# A nanobody against a charged helical surface of a NUDIX protein

A surface that mixes charged and nonpolar side chains makes two demands on a binder. Charges that lose their water need polar partners in return, while the hydrocarbon between them needs a cover of matching shape. The NUDIX domain-containing protein of a Geodermatophilaceae bacterium poses this problem at a site built from helices and loops, where glutamates and an arginine lie among leucine, valine, alanine and methionine.

Target sequence: MTWAGVPAAPPRPWRLSARLLLVDADERILLVPVTDDGLSWWDLPGGGVEPGETTVEAAVRETLEETGYAVPAALVGAPCWTGEVVFRWLGAWHWSRQVVHLARVRVLPEPVALMLTEEEIATHGRACWYSVPGIVSQRLVVAPFHDPVVWTRLLRGEPVDGGLVRWSAARPS

Starting nanobody: EVQLVESGGGLVQTGDSLRLSCAASGSTSNILMMAWFRQAPGKQRELVARVLRSGSTAYADFAKVRFTISRDTAKQTVYLQMSSLRPEDTAVYYCAVITTSDFYWGQGTQVTVSS

The two are predicted to dock like this:
């Protein structure tokens, strides 16, 4: 399938992003619903790495800000998925080097109030827990990857190099 | 472990200013974020403002114009300067500190804004 509207030359990766694959005791994954330009999908919590942050610190901070869950950095493992993701957001094309860390938790306190930016208030909804069978059966579109084989491998502890990902919430016809 | 002591709350009138302070002590070298939250009766605790270790700040919409968060790293103290206070700002204000290992709440300080 062709990806109409992608820039003629890919922009250089200039932004590092970190995300958290947060897994509870029932093997459910925390996802954040997102809406932009009439499309809806689900993200792993995460965002840009700030100056002076490690990718672990950014993943923990962004998870707290977007979902209200405070996850100790000590529970966050090595990167389980890495890739370069090209996607459309708020009317523009973005190129992001993304690092996903796995964290397994048994008990989390109730989430605190969210710390969303103005953009995120307009685009983000309440996070929900989904099992991988639930993602498949409900046909959820998930960023940065939605292939159930990838989810299964990551939950088994198998690191994945995603390479270049041209991600879109709109399925090609 | 981190211990938090808030101060500066009180009863004020509409239009007044207040400055809240929160001093952090103990194992403070691992602090990633310092924040102020508030909770009005019958409502959920909500973010007011936060400051990252980098100095980057973010504010809730209601706070953007009227409130300023700042940090004194030498004293490990975070401040919330509140101006143009309104009755809807009446709440218990909580200091919060996020470290690499834990999330800590202060005991809270009451702010009451009369008409």

All structures and outcomes here come from computed predictions, and no affinity has been measured. Residues are numbered sequentially along each chain, without an antibody numbering scheme. Every mutation is in the binder, and each candidate is made from and compared with the working design, the best sequence up to that point.

## CDR2 and its neighbouring loops

The first candidate changes Ser54 to Phe in CDR2, and predicted affinity falls. A small hydroxyl side chain gives way to a large nonpolar ring. Neither the starting nanobody nor this candidate can be placed reliably on the target, so no particular contact accounts for the loss.

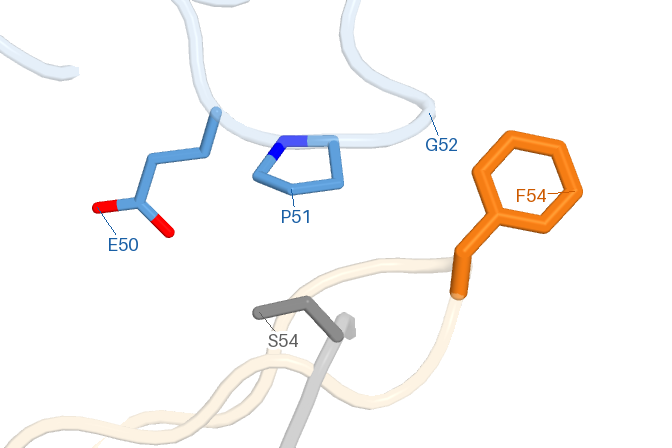
Ser54 to Phe near target Glu50, Pro51 and Gly52, with the old side chain in gray, the new one in orange and target residues in blue. Dashes in these pictures mark polar contacts in a single prediction; a bond that most other predictions lack is treated as absent in the text.

Pairing Arg53 to Lys in CDR2 with Thr100 to Val in CDR3 leaves predicted affinity about the same. Both are conservative mutations, one preserving a positive charge and the other a branched shape. The binding geometry remains uncertain, and neither is kept.

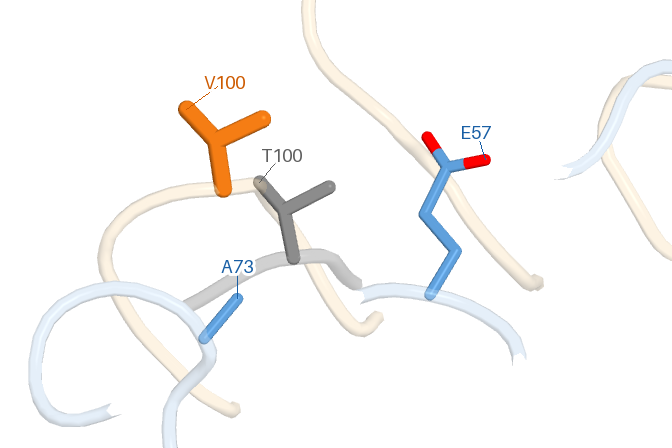
Thr100 to Val, shown with target Glu57 and Ala73.

With Ser54 to Tyr, predicted affinity falls. Tyrosine has a hydroxyl, as serine does, but holds it at the far end of a rigid ring. There is no dependable pose to inspect, though adding a hydroxyl to phenylalanine is apparently not enough to replace serine.

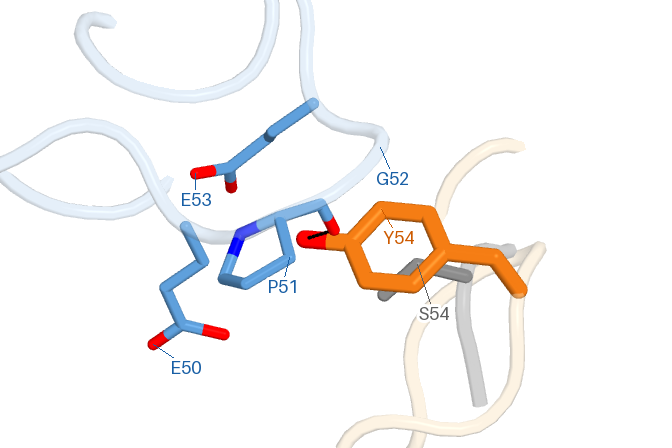
Ser54 to Tyr beside target Glu50, Pro51, Gly52 and Glu53, with the old binder laid onto the new pose.

Two adjacent CDR3 mutations, Thr100 to Lys and Ser101 to Thr, lower predicted affinity. An extra positive charge might seem suited to a target rich in glutamate, but charge helps most when it can reach a partner. The model establishes no such pairing, and the effects of the two mutations cannot be separated.

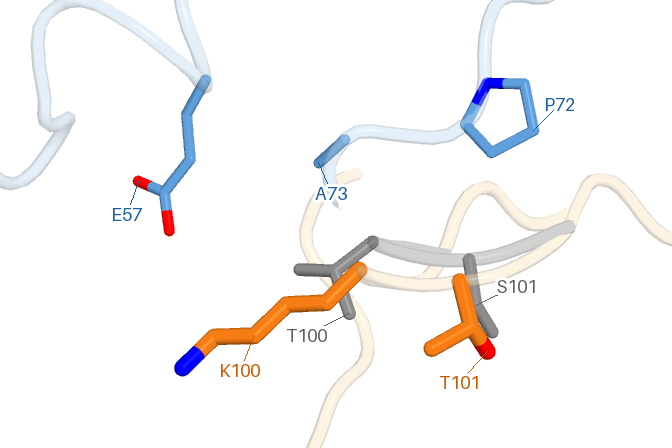
Thr100 to Lys and Ser101 to Thr, with target Glu57, Pro72 and Ala73.

## The side chains of CDR1 and CDR2

Leu32 to Ile in CDR1 makes no appreciable difference to predicted affinity. These isomers differ in branching but are similarly nonpolar, which may be why the exchange is tolerated. The pose is still unresolved, and Leu32 stays.

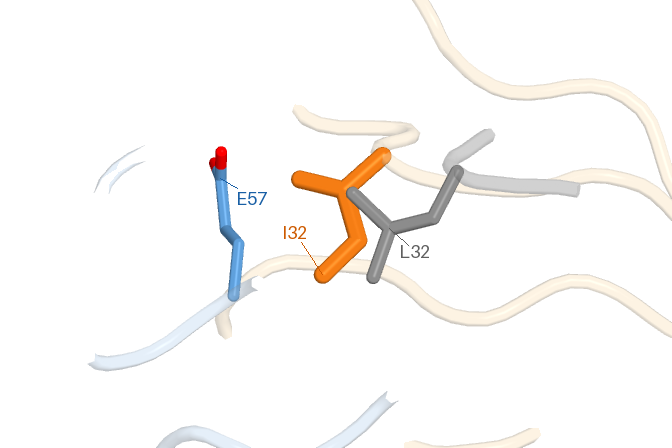
Leu32 to Ile beside target Glu57.

Changing Leu52 to Met in CDR2 brings predicted affinity down. Methionine remains hydrophobic but is unbranched and more flexible. Shape may therefore matter at this position, although no reliable contacts are available to test the idea.

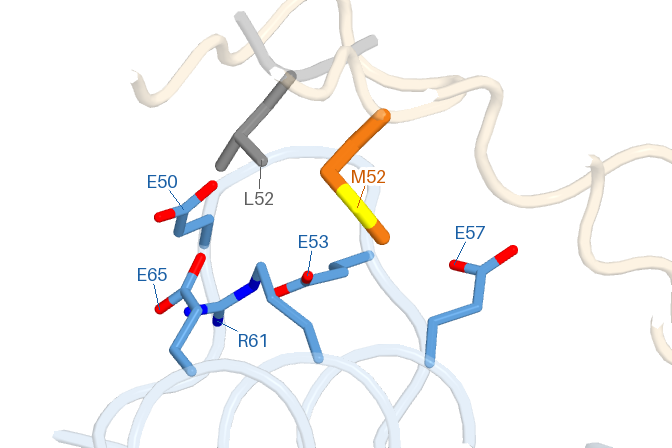
Leu52 to Met among target Glu50, Glu53, Glu57, Arg61 and Glu65.

The next candidate carries Ser56 to His, also in CDR2, and its predicted affinity falls. Both side chains can form hydrogen bonds, but the imidazole ring needs more room. With the nanobody's placement in doubt, the cause remains open.

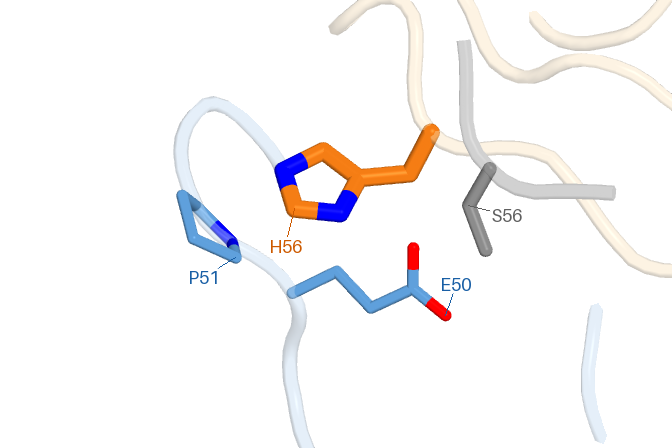
Ser56 to His, with target Glu50 and Pro51.

When Arg50 to His is combined with Leu52 to Gln, predicted affinity drops. CDR2 gives up a long cation for a shorter, mostly neutral ring, and a hydrocarbon for an amide. Either change could be responsible, and the uncertain structure does not distinguish them.

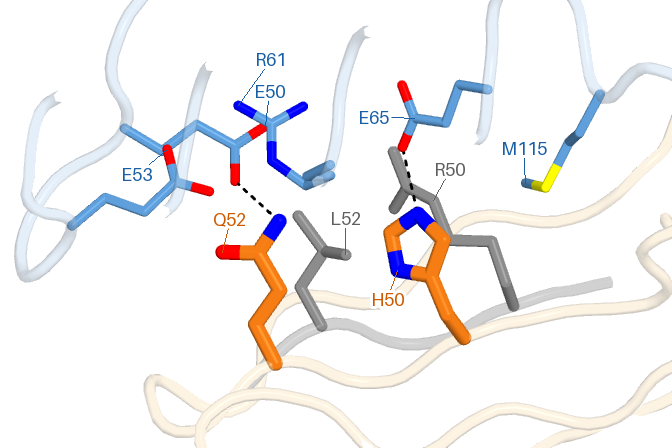
Arg50 to His and Leu52 to Gln, with target Glu50, Glu53, Arg61, Glu65 and Met115.

Leu32 to Ile together with Leu52 to Phe lowers predicted affinity. Because Ile32 alone is about neutral, suspicion rests on the phenylalanine. Taken with the methionine result, this suggests that hydrophobicity alone does not satisfy position 52, an inference made without a trustworthy pose.

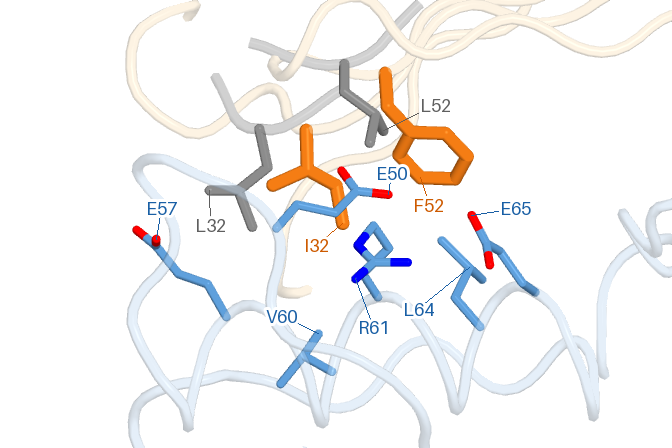
Leu52 to Phe and Leu32 to Ile, with target Glu50, Glu57, Val60, Arg61, Leu64 and Glu65.

For Leu32 to Lys, predicted affinity falls. The contacts are undefined, but the contrast with isoleucine suggests that this CDR1 position accepts a nonpolar side chain more readily than a cation.

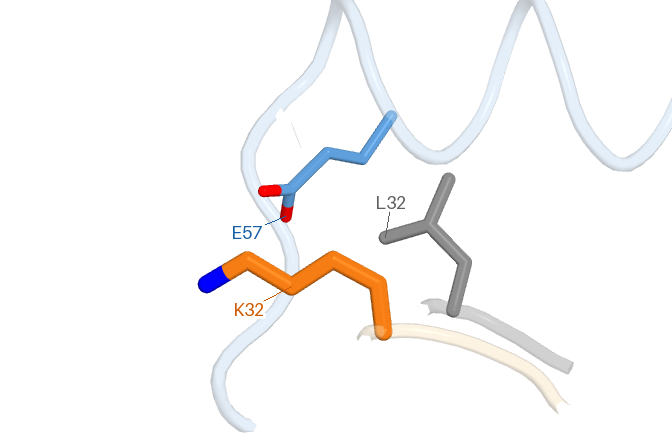
Leu32 to Lys beside target Glu57.

A candidate bearing Leu32 to Gln and Ser54 to Leu loses predicted affinity. It makes a nonpolar position polar and a polar position nonpolar. The loss agrees with the earlier single mutations at both sites, but there is no settled geometry and it cannot be assigned to either.

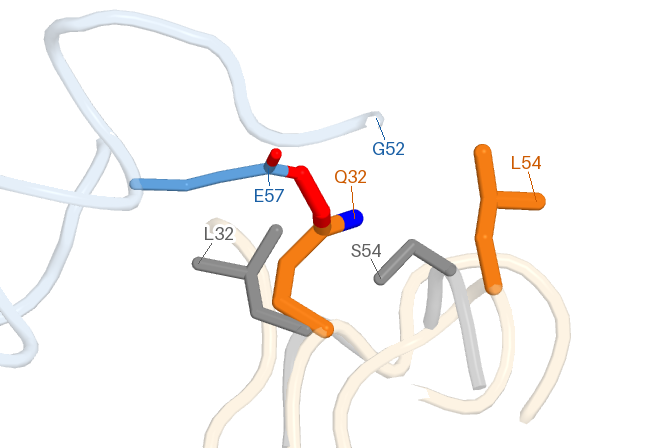
Ser54 to Leu and Leu32 to Gln near target Gly52 and Glu57, with the old binder superimposed on the new pose.

Combining Leu32 to Gln with Leu52 to Lys sends predicted affinity down. Both leucines become flexible, well-hydrated side chains that would be more costly to bury, though the model is too uncertain to show whether they are buried. The starting sequence remains the working design.

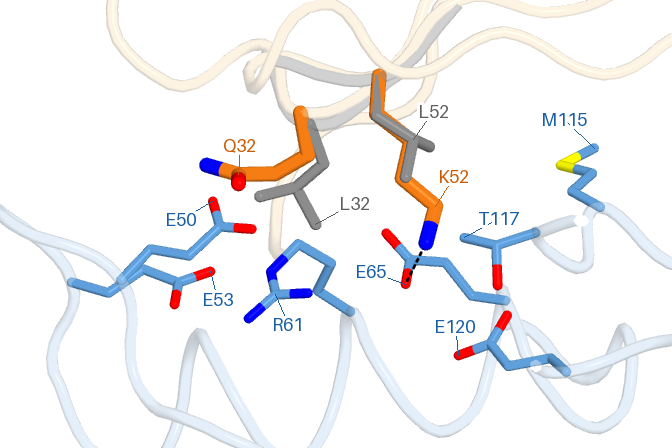
Leu52 to Lys and Leu32 to Gln, with the old binder laid onto the new pose and target residues including Glu50, Arg61, Glu65 and Met115.

## The CDR3 loop

Thr100 to Met leaves predicted affinity essentially level and is not retained. The pose is again undetermined. Along with the earlier candidate containing Val100, this result suggests that the threonine hydroxyl is dispensable in the starting design.

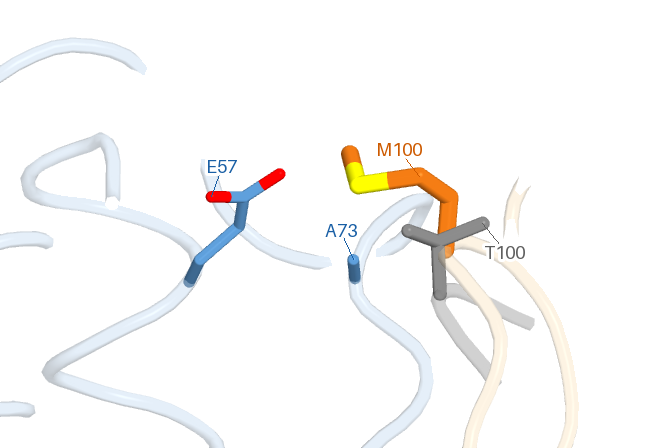
Thr100 to Met, with target Glu57 and Ala73.

With Ser in place of Thr99 and the accompanying mutation Phe103 to Leu, predicted affinity rises. The nanobody now takes up a well-defined position, in which its Leu103 rests against target Val112 and its Ser99 has no persistent contact with the target. A branched aliphatic chain may fit beside that valine better than a flat ring does, but serine could also help indirectly by altering the conformation of CDR3. Neither mutation is tested alone, so the gain belongs to the pair, and both enter the working design.

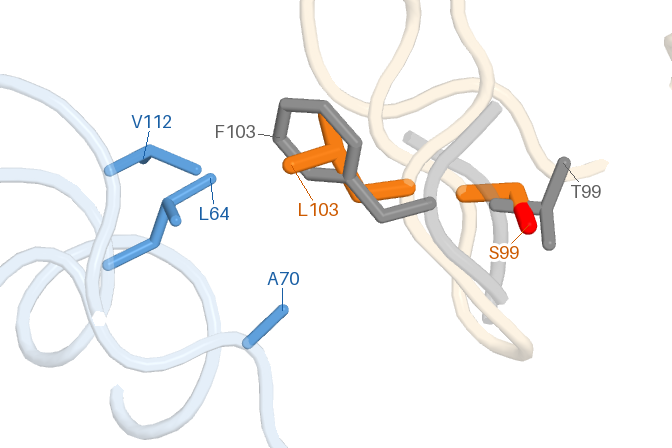
Phe103 to Leu and Thr99 to Ser, with target Leu64, Ala70 and Val112.

## The helix face around target Arg61

Met33 to Leu in CDR1 raises predicted affinity. The binder's methionine lies against Arg61 and Glu65 on the target helix and against Met115 in a target loop, whereas the leucine in this candidate touches only Met115. The contacts alone thus do not explain the gain. One possibility is that leucine, with fewer rotatable bonds, loses less freedom on binding while keeping the nonpolar partner. Leu33 is carried forward.

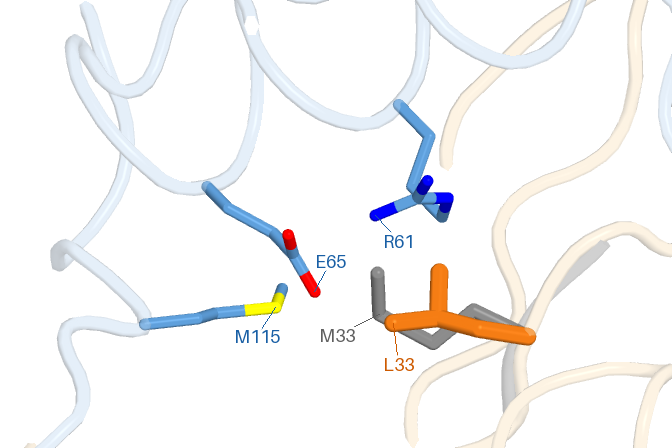
Met33 to Leu, with target Arg61, Glu65 and Met115.

On changing Ile98 to Leu in CDR3, predicted affinity rises sharply. Isoleucine meets target Leu64, and leucine keeps that contact while also reaching target Arg61, about one helical turn away. Packing appears elsewhere too, between binder Ser54 and target Glu50 and between binder Leu103 and target Leu64.

The mutation adds no atoms and simply moves the branch one carbon farther from the backbone. That shape plausibly fits the helix better, where arginine offers a hydrocarbon stem as well as a charge, and it may let the neighbouring binder residues settle closer. Leu98 joins the working design.

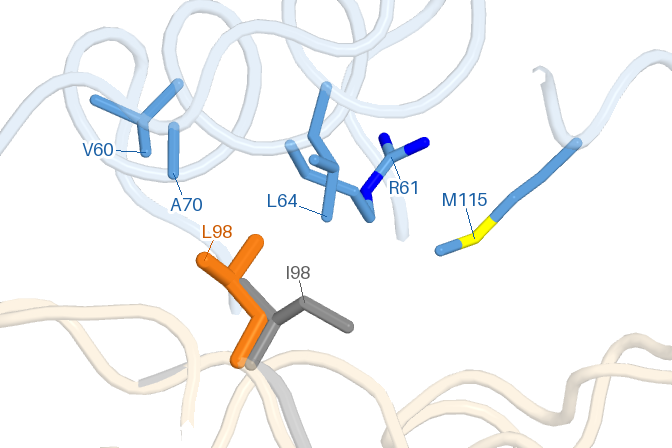
Ile98 to Leu, with target Val60, Arg61, Leu64, Ala70 and Met115.

## The target loops flanking the helix

Ser54 to His in CDR2 leaves predicted affinity about where it was. Serine lies against target Glu50 and forms a hydrogen bond to it, while histidine gives up both interactions and leans on target Pro51. Contact between the two rings may compensate for what is lost. Position 54 can therefore accommodate a larger polar residue, at least in this background, but the working design keeps serine.

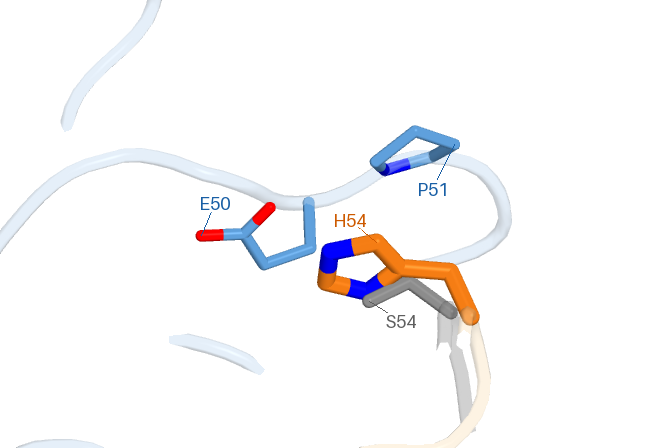
Ser54 to His, with target Glu50 and Pro51.

Leu103 to Lys in CDR3 causes a steep fall in predicted affinity. Leucine spans target Leu64 and Val112, linking the helix to a loop. Lysine still touches Val112 but exchanges Leu64 for target Ala70, and it forms no salt bridge. The likely cost is an uncompensated charge among nonpolar groups, added to the lost packing against the helix. Leu103 stays.

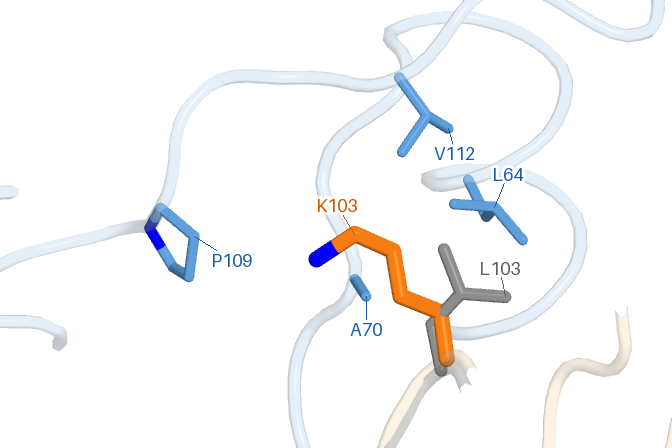
Leu103 to Lys, with target Leu64, Ala70, Pro109 and Val112.

## The assembled interface

The best design overall carries Met33 to Leu, Ile98 to Leu, Thr99 to Ser and Phe103 to Leu. Its predicted affinity is far above that of the starting nanobody, and its interface is modelled with confidence.

Final sequence: EVQLVESGGGLVQTGDSLRLSCAASGSTSNILLMAWFRQAPGKQRELVARVLRSGSTAYADFAKVRFTISRDTAKQTVYLQMSSLRPEDTAVYYCAVLSTSDLYWGQGTQVTVSS

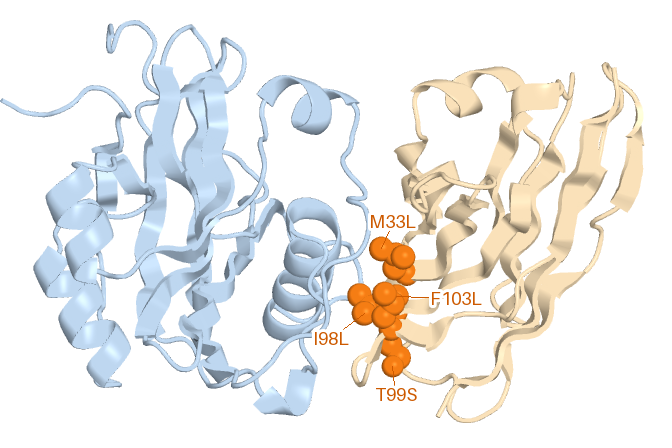
The whole final complex, with the target in pale blue, the binder in pale orange and the side chains that differ from the start as orange spheres.

The predictions favor a closely fitted aliphatic centre. In the final complex, binder Leu98 covers target Arg61 and Leu64, binder Leu103 bridges target Leu64 and Val112, and binder Leu33 meets target Met115 and Glu65. The nanobody framework extends this nonpolar surface, placing Phe37 against target Ala113 and Met115, Leu47 against target Met115, and Trp105 against target Val112. Leucine also suits binder position 32, beside target Glu57, and position 52, beside target Glu50 and Arg61.

Around that centre, the favored design gives its charges specific partners. Binder Arg50, Arg53 and Lys64 form salt bridges with target Glu65, Glu57 and Glu118, respectively. Hydrogen bonds join binder Arg53 to the backbone of target Gly52, and binder Ser54 to target Glu50. Binder Thr100 bonds to target Ala73 backbone to backbone, which may explain the apparent latitude in its side chain.

The predictions argue against lysine at binder positions 32 and especially 103, against methionine and probably phenylalanine at 52, and against phenylalanine or tyrosine at 54, although the evidence against the substitutions at 32, 52 and 54 comes from designs with uncertain poses. What they favor on this acidic surface is leucine at 33, 98 and 103, a polar residue at 54, and positive charge placed where a target glutamate can meet it.